The target is the GrdX protein from Bacillota.

Target sequence: MSCIIFTNNPLIKDVFSSTYEIQFCEKDYIGVLETVRDKIHLGHILLSHPLAGSIKPNETPYRTILISKNKKNLDYNSLSIIESAITTARKFMENKMTPNWTDIALLDFQTVDFSLIEGILNNMTNFE

Starting nanobody, numbered sequentially along the chain: DVQLVESGGGLVQPGGSLRLSCAASGFVSSIVIMSWFRQAPGKEREFIGAITVKSGTTYYAVSEKGRFTISRDNSKNTLYLQMNSLRPEDTAVYYCAALAVIVRGGRVNSFIYWGQGTLVTVSS

Modelled complex:
Amino acid sequence: MSCIIFTNNPLIKDVFSSTYEIQFCEKDYIGVLETVRDKIHLGHILLSHPLAGSIKPNETPYRTILISKNKKNLDYNSLSIIESAITTARKFMENKMTPNWTDIALLDFQTVDFSLIEGILNNMTNFE
Amino acid sequence: DVQLVESGGGLVQPGGSLRLSCAASGFVSSIVIMSWFRQAPGKEREFIGAITVKSGTTYYAVSEKGRFTISRDNSKNTLYLQMNSLRPEDTAVYYCAALAVIVRGGRVNSFIYWGQGTLVTVSS
């Protein structure tokens, strides 16, 4: 499956950079979402839900999103989803600040994000 | 597969230092994180810290920060644990663990490998 991975998670970069196209975003959670929104405007489509997983946007510092490598006309479904995701994430940030997490918590968040992406990537390749 | 072999355990006096090693062999190119754990008699296995292989970023359990240092020699595929200012409560079996990730035919698989452990006894 041809995709581009947008992430601020250094574990995702370390593991997948030799196999997938990685755009490492030196940005916070919202910044990753906004970067993906810009790509959707250029014709890329979402291949994963931008708020996938059960961890609230204001709690985890990490976000990883998959988009199509190929560009088409603007996909309004992807645009609607990413705009809703940004709005939702901003609401969580307004209510609570992201904590100053310990080293072990940061590693846990990186690993949970990795496990989510592992599952998504495997689901995309089930048709071998 | 990946094999992990710990070494360097032994008897040490309180206040002393000890360096543990964990040599990785086999499909070492698949390893993305290496970690140290310990298990004292009658207690659950406890996370000590981890290092990411590619970037070398270290993560420590809060209780061990400052006394223990994790490092890795990439050329030897060997993980180290430097333990200083040892106390009797540090007596435990110390385990090395590795998270390996394999991508083949677009399929992503992850595995956790464990060593056999090395005993550290801190006693006068």

All structures and binding effects described here come from computation, not measurement.

Engineered into the starting nanobody, the CDR2 change A50->V is predicted to loosen binding. A50 only grazes target L107, and with valine the complex cannot be modelled reliably. There may be too little room for a branched side chain. The starting design remains the incumbent.

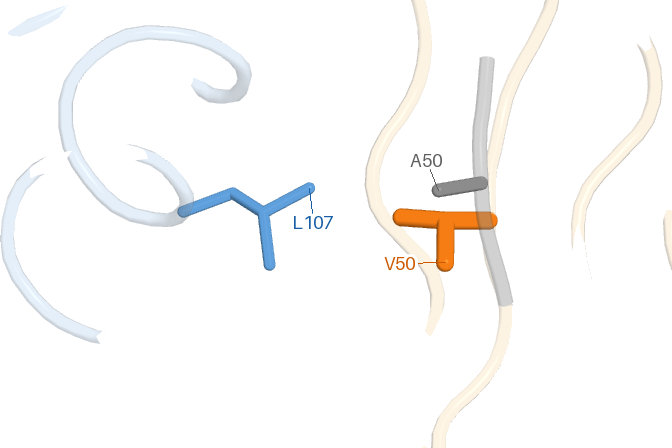
A50->V beside target L107, with the old side chain gray, the new one orange and the target blue. Each close-up shows one of several predicted models, with close polar atoms joined by dashes; some don't hold up in repeat predictions, and the text doesn't count them.

G106->Y, in CDR3, makes predicted binding much stronger. Glycine makes only glancing contact with target Y20, N122 and T125. Tyrosine packs against target Y20, L121, M124 and T125 and hydrogen-bonds to the backbone of target M1, while the binder backbone at 105 and 106 bonds to target Y20. Covering this largely nonpolar patch plausibly outweighs a lost hydrogen bond between binder S55 and target D14. This mutant becomes the incumbent.

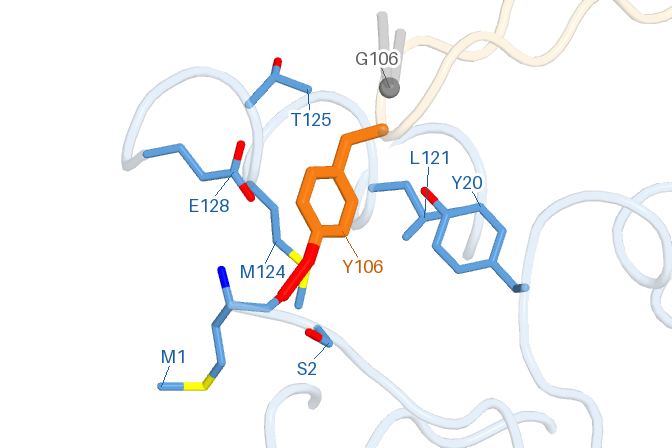
G106->Y with target M1, Y20, L121, M124 and T125.

Once V103->H is in CDR3, expected affinity is much lower. Valine rests on target F16 and T19, whereas histidine leaves F16, leans on target V15 and hydrogen-bonds to its backbone and to T19. Binder Y106 also loses target L121 and M124. The new polar bonds seem a poor exchange for nonpolar packing, and valine stays.

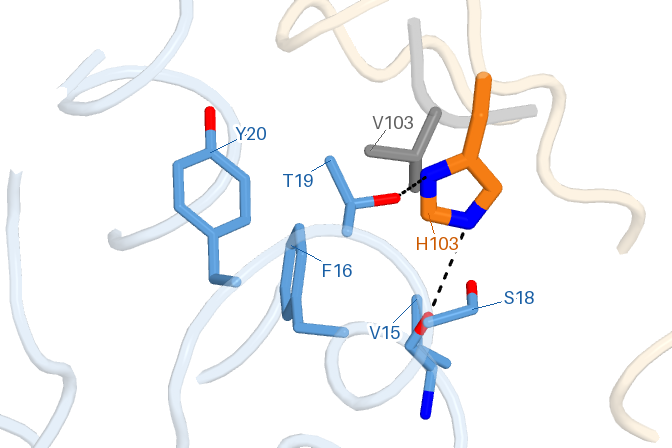
V103->H with target V15, F16 and T19.

V32->A in CDR1 and L99->F in CDR3 are evaluated together, and the predicted effect on binding is unfavorable. Alanine nearly gives up valine's contact with target V15, while phenylalanine reaches target F114 from a position that had no stable partner. Binder Y106 again loses target L121 and M124. The lost packing may outweigh the aromatic gain, although the changes are not separated. Neither is carried forward.

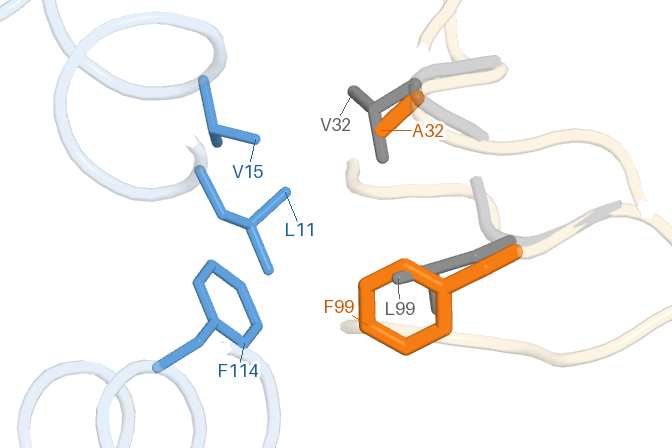
V32->A and L99->F with target L11, V15 and F114.

Introduced into the incumbent, V32->T in CDR1 with V103->L and Y106->R in CDR3 greatly loosens modelled binding. The original residues pack against target V15, F16 and the patch around Y20, respectively. The mutant has no dependable bound structure, so the effects of added polarity, altered branching and a missing ring cannot be traced. The incumbent stands.

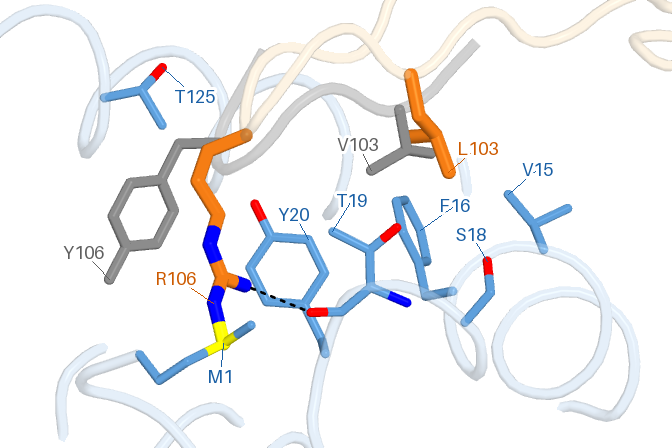
Y106->R and V103->L with target F16, T19, Y20 and T125.

T52->K in CDR2 with G105->F and Y106->E in CDR3 makes computed binding far weaker. In the incumbent, T52 brushes target D14, and the backbones of G105 and Y106 bond to target Y20. No trustworthy placement emerges for the mutant, which is dropped. Replacing a flexible glycine and putting a charge on a nonpolar patch could both contribute, as could the lysine.

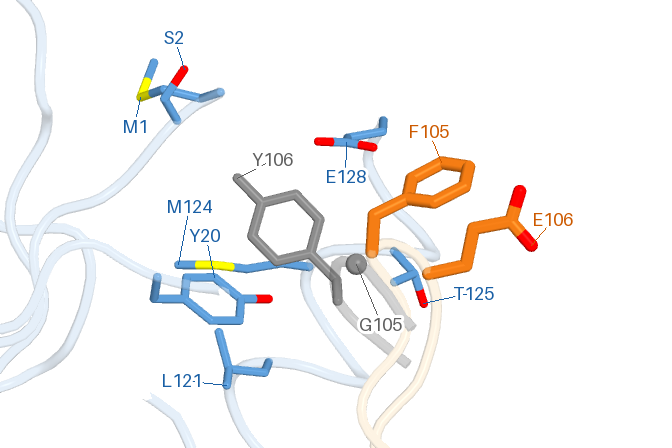
Y106->E and G105->F, laid onto the incumbent's pose, with target Y20, L121, M124 and T125.

Once Y59->N is in CDR2 and Y106->R and S110->D are in CDR3, predicted affinity is much lower. The changes remove a ring lying against target D103 and L107, another against target Y20, and a hydroxyl bonded to target E118. Lost aromatic packing is a possible cause, but the mutant's binding geometry is too uncertain to say. The incumbent is retained.

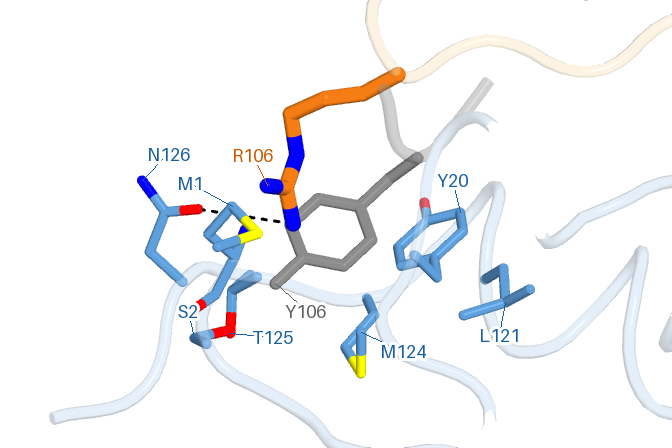
Y106->R with target Y20, L121, M124 and T125.

The CDR3 changes L99->F, V103->I and I112->D are assessed together, and the prediction for binding is favorable. F99 adds packing on target F114, I103 keeps valine's contacts with target F16 and T19, and position 112 has no lasting contact before or after. Binder R107 picks up a hydrogen bond to target N126, while binder Y106 loses target L121 and M124. Extra nonpolar surface against the target's phenylalanines may explain the gain, though no single change can be credited. All three enter the incumbent.

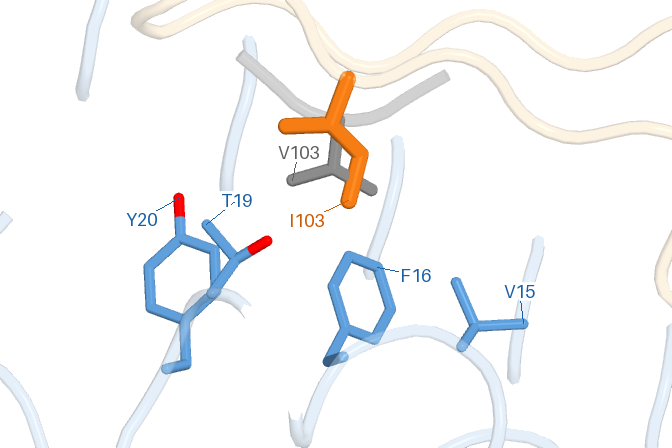
V103->I with target V15, F16, T19 and Y20.

Built into the incumbent, T58->K in CDR2 and Y106->G in CDR3 are predicted to tighten binding. Lysine, like threonine, only skims target D103, though their opposite charges may attract. By now Y106 packs only against target T125 and E128, so the ring may have become dispensable; glycine merely brushes target Y20, N122 and T125. The contacts alone do not explain the gain. This mutant becomes the incumbent.

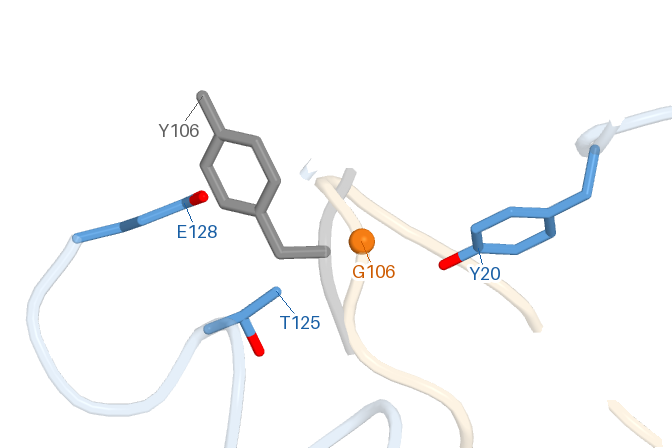
Y106->G with target Y20, T125 and E128.

I33->T in CDR1 with K58->H in CDR2 makes expected binding weaker. The smaller, more polar threonine largely loses isoleucine's packing against target L11. Histidine stays at the fringe of target D103, as lysine does, but is mostly uncharged. Either difference could matter, and neither change is kept.

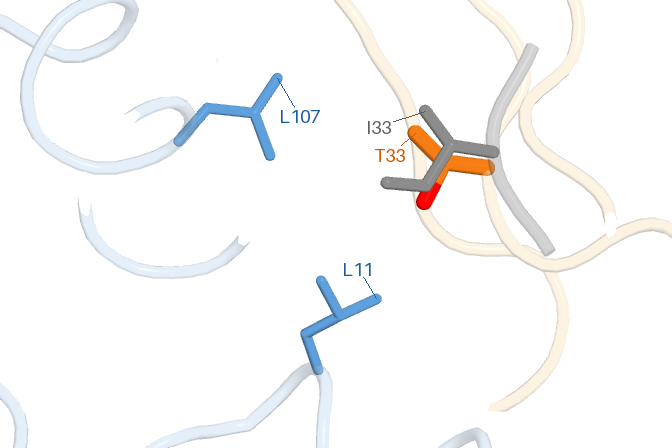
I33->T with target L11 and L107.

With T52->K alone in CDR2, computed affinity is lower. Threonine scarcely meets target D14, whereas lysine forms a hydrogen bond to target Q110. However, binder I33 comes off target L11 and binder S55 loses its bond to target D14, suggesting that the long side chain disturbs its neighbors. T52 stays.

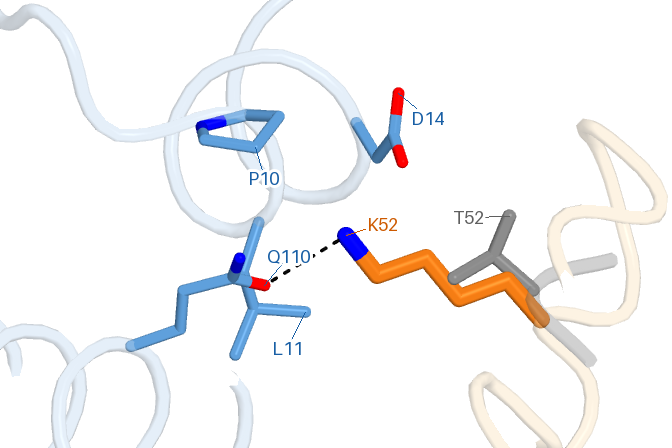
T52->K with target L11, D14 and Q110.

Y59->N in CDR2 and R107->T in CDR3 are evaluated as a pair, and the predicted effect is strongly unfavorable. Asparagine still contacts target D103 and L107 but lacks tyrosine's hydrogen bond to target Q110. Threonine gives up arginine's bond to target N126 and most of its packing on target N122. Binder S110 also loses target F114. Both replacements appear too short to reach the original partners, and the incumbent stands.

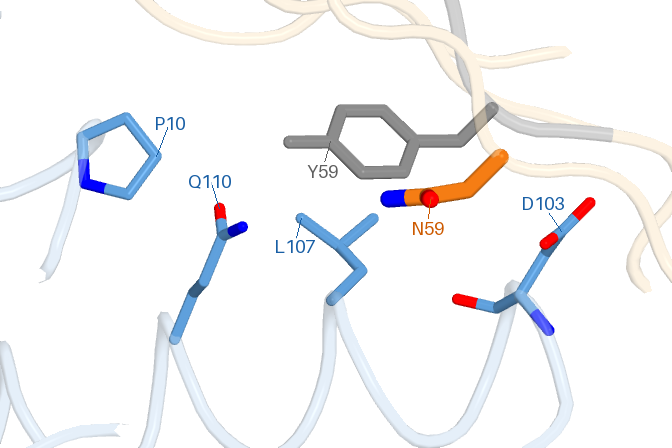
Y59->N with target D103, L107 and Q110.

Engineered into the incumbent, K54->R in CDR2 and V108->W in CDR3 roughly preserve predicted binding. Arginine keeps lysine's contact with target D14 and adds a bond to its backbone. Tryptophan retains valine's contacts and extends to target T19, Y20 and L121, but binder I103 loses target F16 and T19, and binder R107 loses its bond to target N126. The large ring seems to gain contacts at its neighbors' expense. The pair is not adopted.

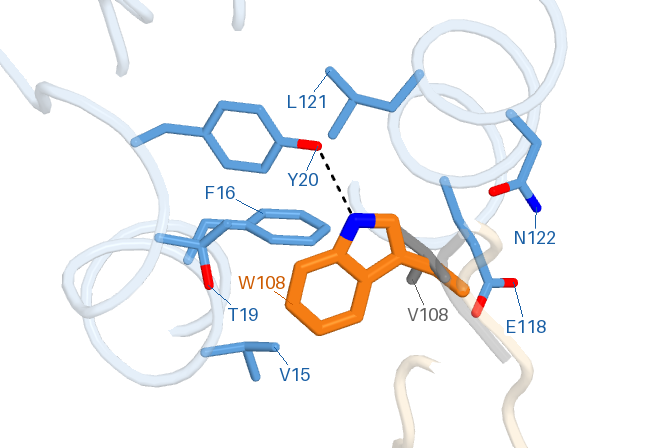
V108->W with target F16, T19, Y20, E118, L121 and N122.

S55->A in CDR2 with N109->S and S110->D in CDR3 makes modelled binding essentially no different. Alanine forfeits the hydrogen bond to target D14, and position 109 remains marginal to target E118. Aspartate replaces serine's side-chain bond to E118 with a nearby like charge, yet keeps the backbone bond and the packing on target F114. The serine hydroxyls therefore appear to matter little, unless the changes offset one another. The incumbent is unchanged.

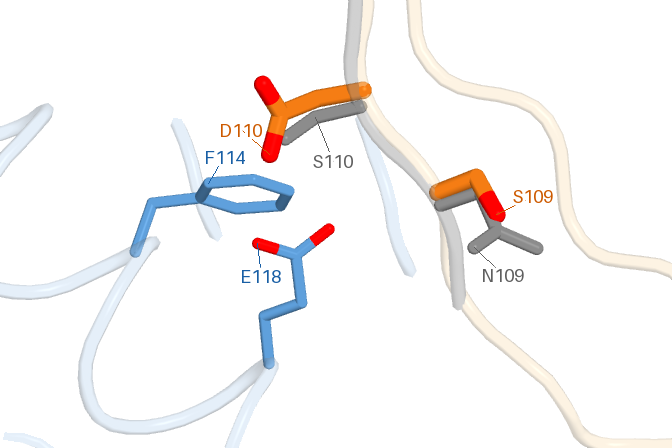
S110->D and N109->S with target F114 and E118.

Once S55->R and K58->T are in CDR2 and S110->R is in CDR3, expected affinity is about the same. The arginines replace the serines' hydrogen bonds with salt bridges to target D14 and E118, and also reach target P10 and S115. The backbone bond to E118 is lost, and position 58 still only grazes target D103. The cost of ordering and desolvating long charged side chains, or the loss of lysine, may cancel any gain. The mutant is set aside.

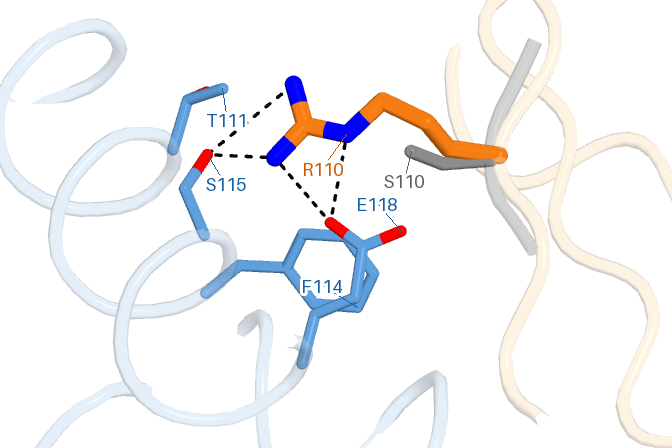
S110->R with target F114, S115 and E118.

V108->I and F111->H, both in CDR3, are assessed for their effect on binding, and the prediction is neutral. Isoleucine keeps valine's packing on target F16 and E118 and its backbone bond to target N122, and adds target L121. Neither residue at 111 engages the target steadily, and binder V62 loses target T102. The extra carbon at 108 seems tolerated, but the incumbent stays.

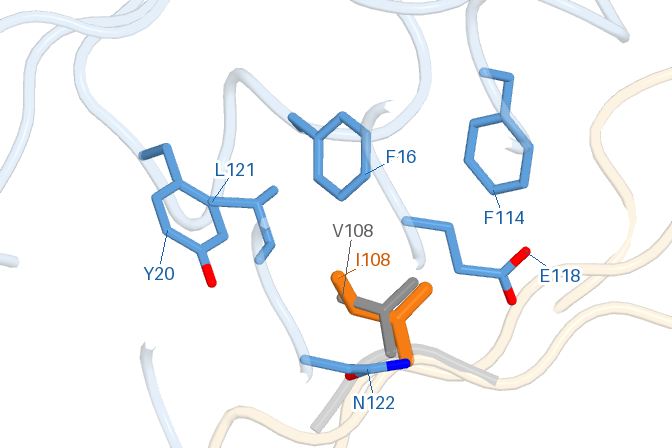
V108->I with target F16, E118, L121 and N122.

Placed in the incumbent's CDR3, G106->R and V108->L loosen computed binding. Arginine packs against target T125, which glycine only brushes, and leucine adds target L121 to valine's contacts. Meanwhile, binder R107 loses its packing on target N122, and binder S110 comes off target F114. The loop may sit less well, through either change, and neither is kept.

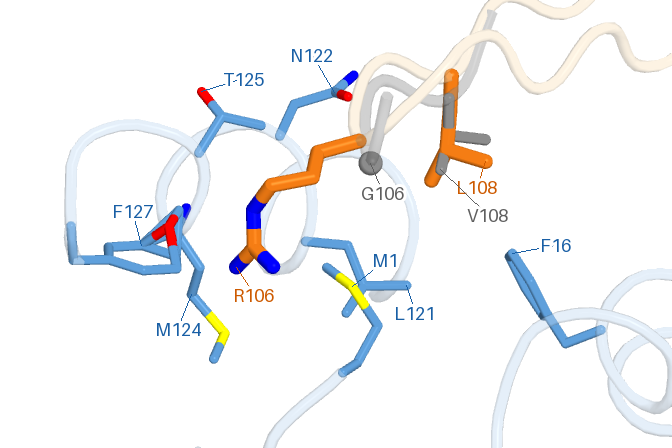
V108->L and G106->R with target F16, L121, N122 and T125.

The best design overall carries T58->K, L99->F, V103->I and I112->D, with position 106 back at glycine. It is predicted to bind far better than the start, through a confidently modelled interface.

Final sequence: DVQLVESGGGLVQPGGSLRLSCAASGFVSSIVIMSWFRQAPGKEREFIGAITVKSGTKYYAVSEKGRFTISRDNSKNTLYLQMNSLRPEDTAVYYCAAFAVIIRGGRVNSFDYWGQGTLVTVSS

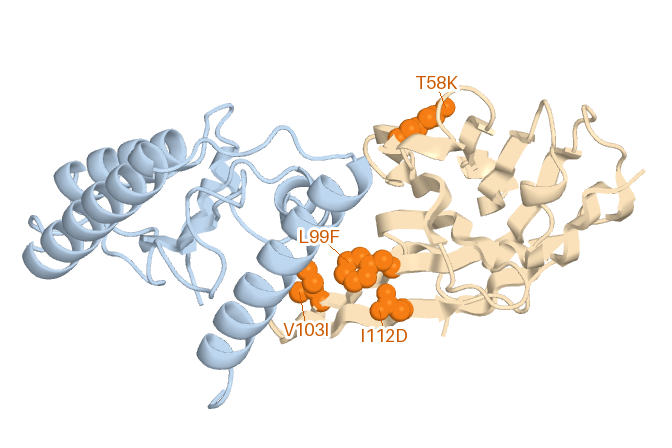
The final complex, with the target pale blue, the binder pale orange and side chains that differ from the start as orange spheres.

The predictions favor a binder that covers the nonpolar side chains of the GrdX helices. Binder V32 and I33 meet target V15 and L11, binder F99 and V101 meet target F114, binder I103 and V108 meet target F16, and framework F47 meets target I104 and L107. Valine or isoleucine suits binder positions 103 and 108, with tryptophan also tolerated at 108. Tyrosine at 106 helps greatly when it covers target Y20, L121 and M124, but appears dispensable once those contacts are gone.

Around this packing, the predictions favor keeping the long reach of binder Y59 and R107 to target Q110 and N126, while the CDR3 backbone bonds to target E118 and N122. Binder positions 55 and 110 accept varied side chains, and the mutant with salt bridges there shows no net gain. The changes to avoid are valine at 50, lysine at 52 and histidine at 103 and, judging only from combined changes, smaller or more polar residues at 32 and 33 and charged residues at 106. A new contact is best judged together with the neighboring contacts it displaces.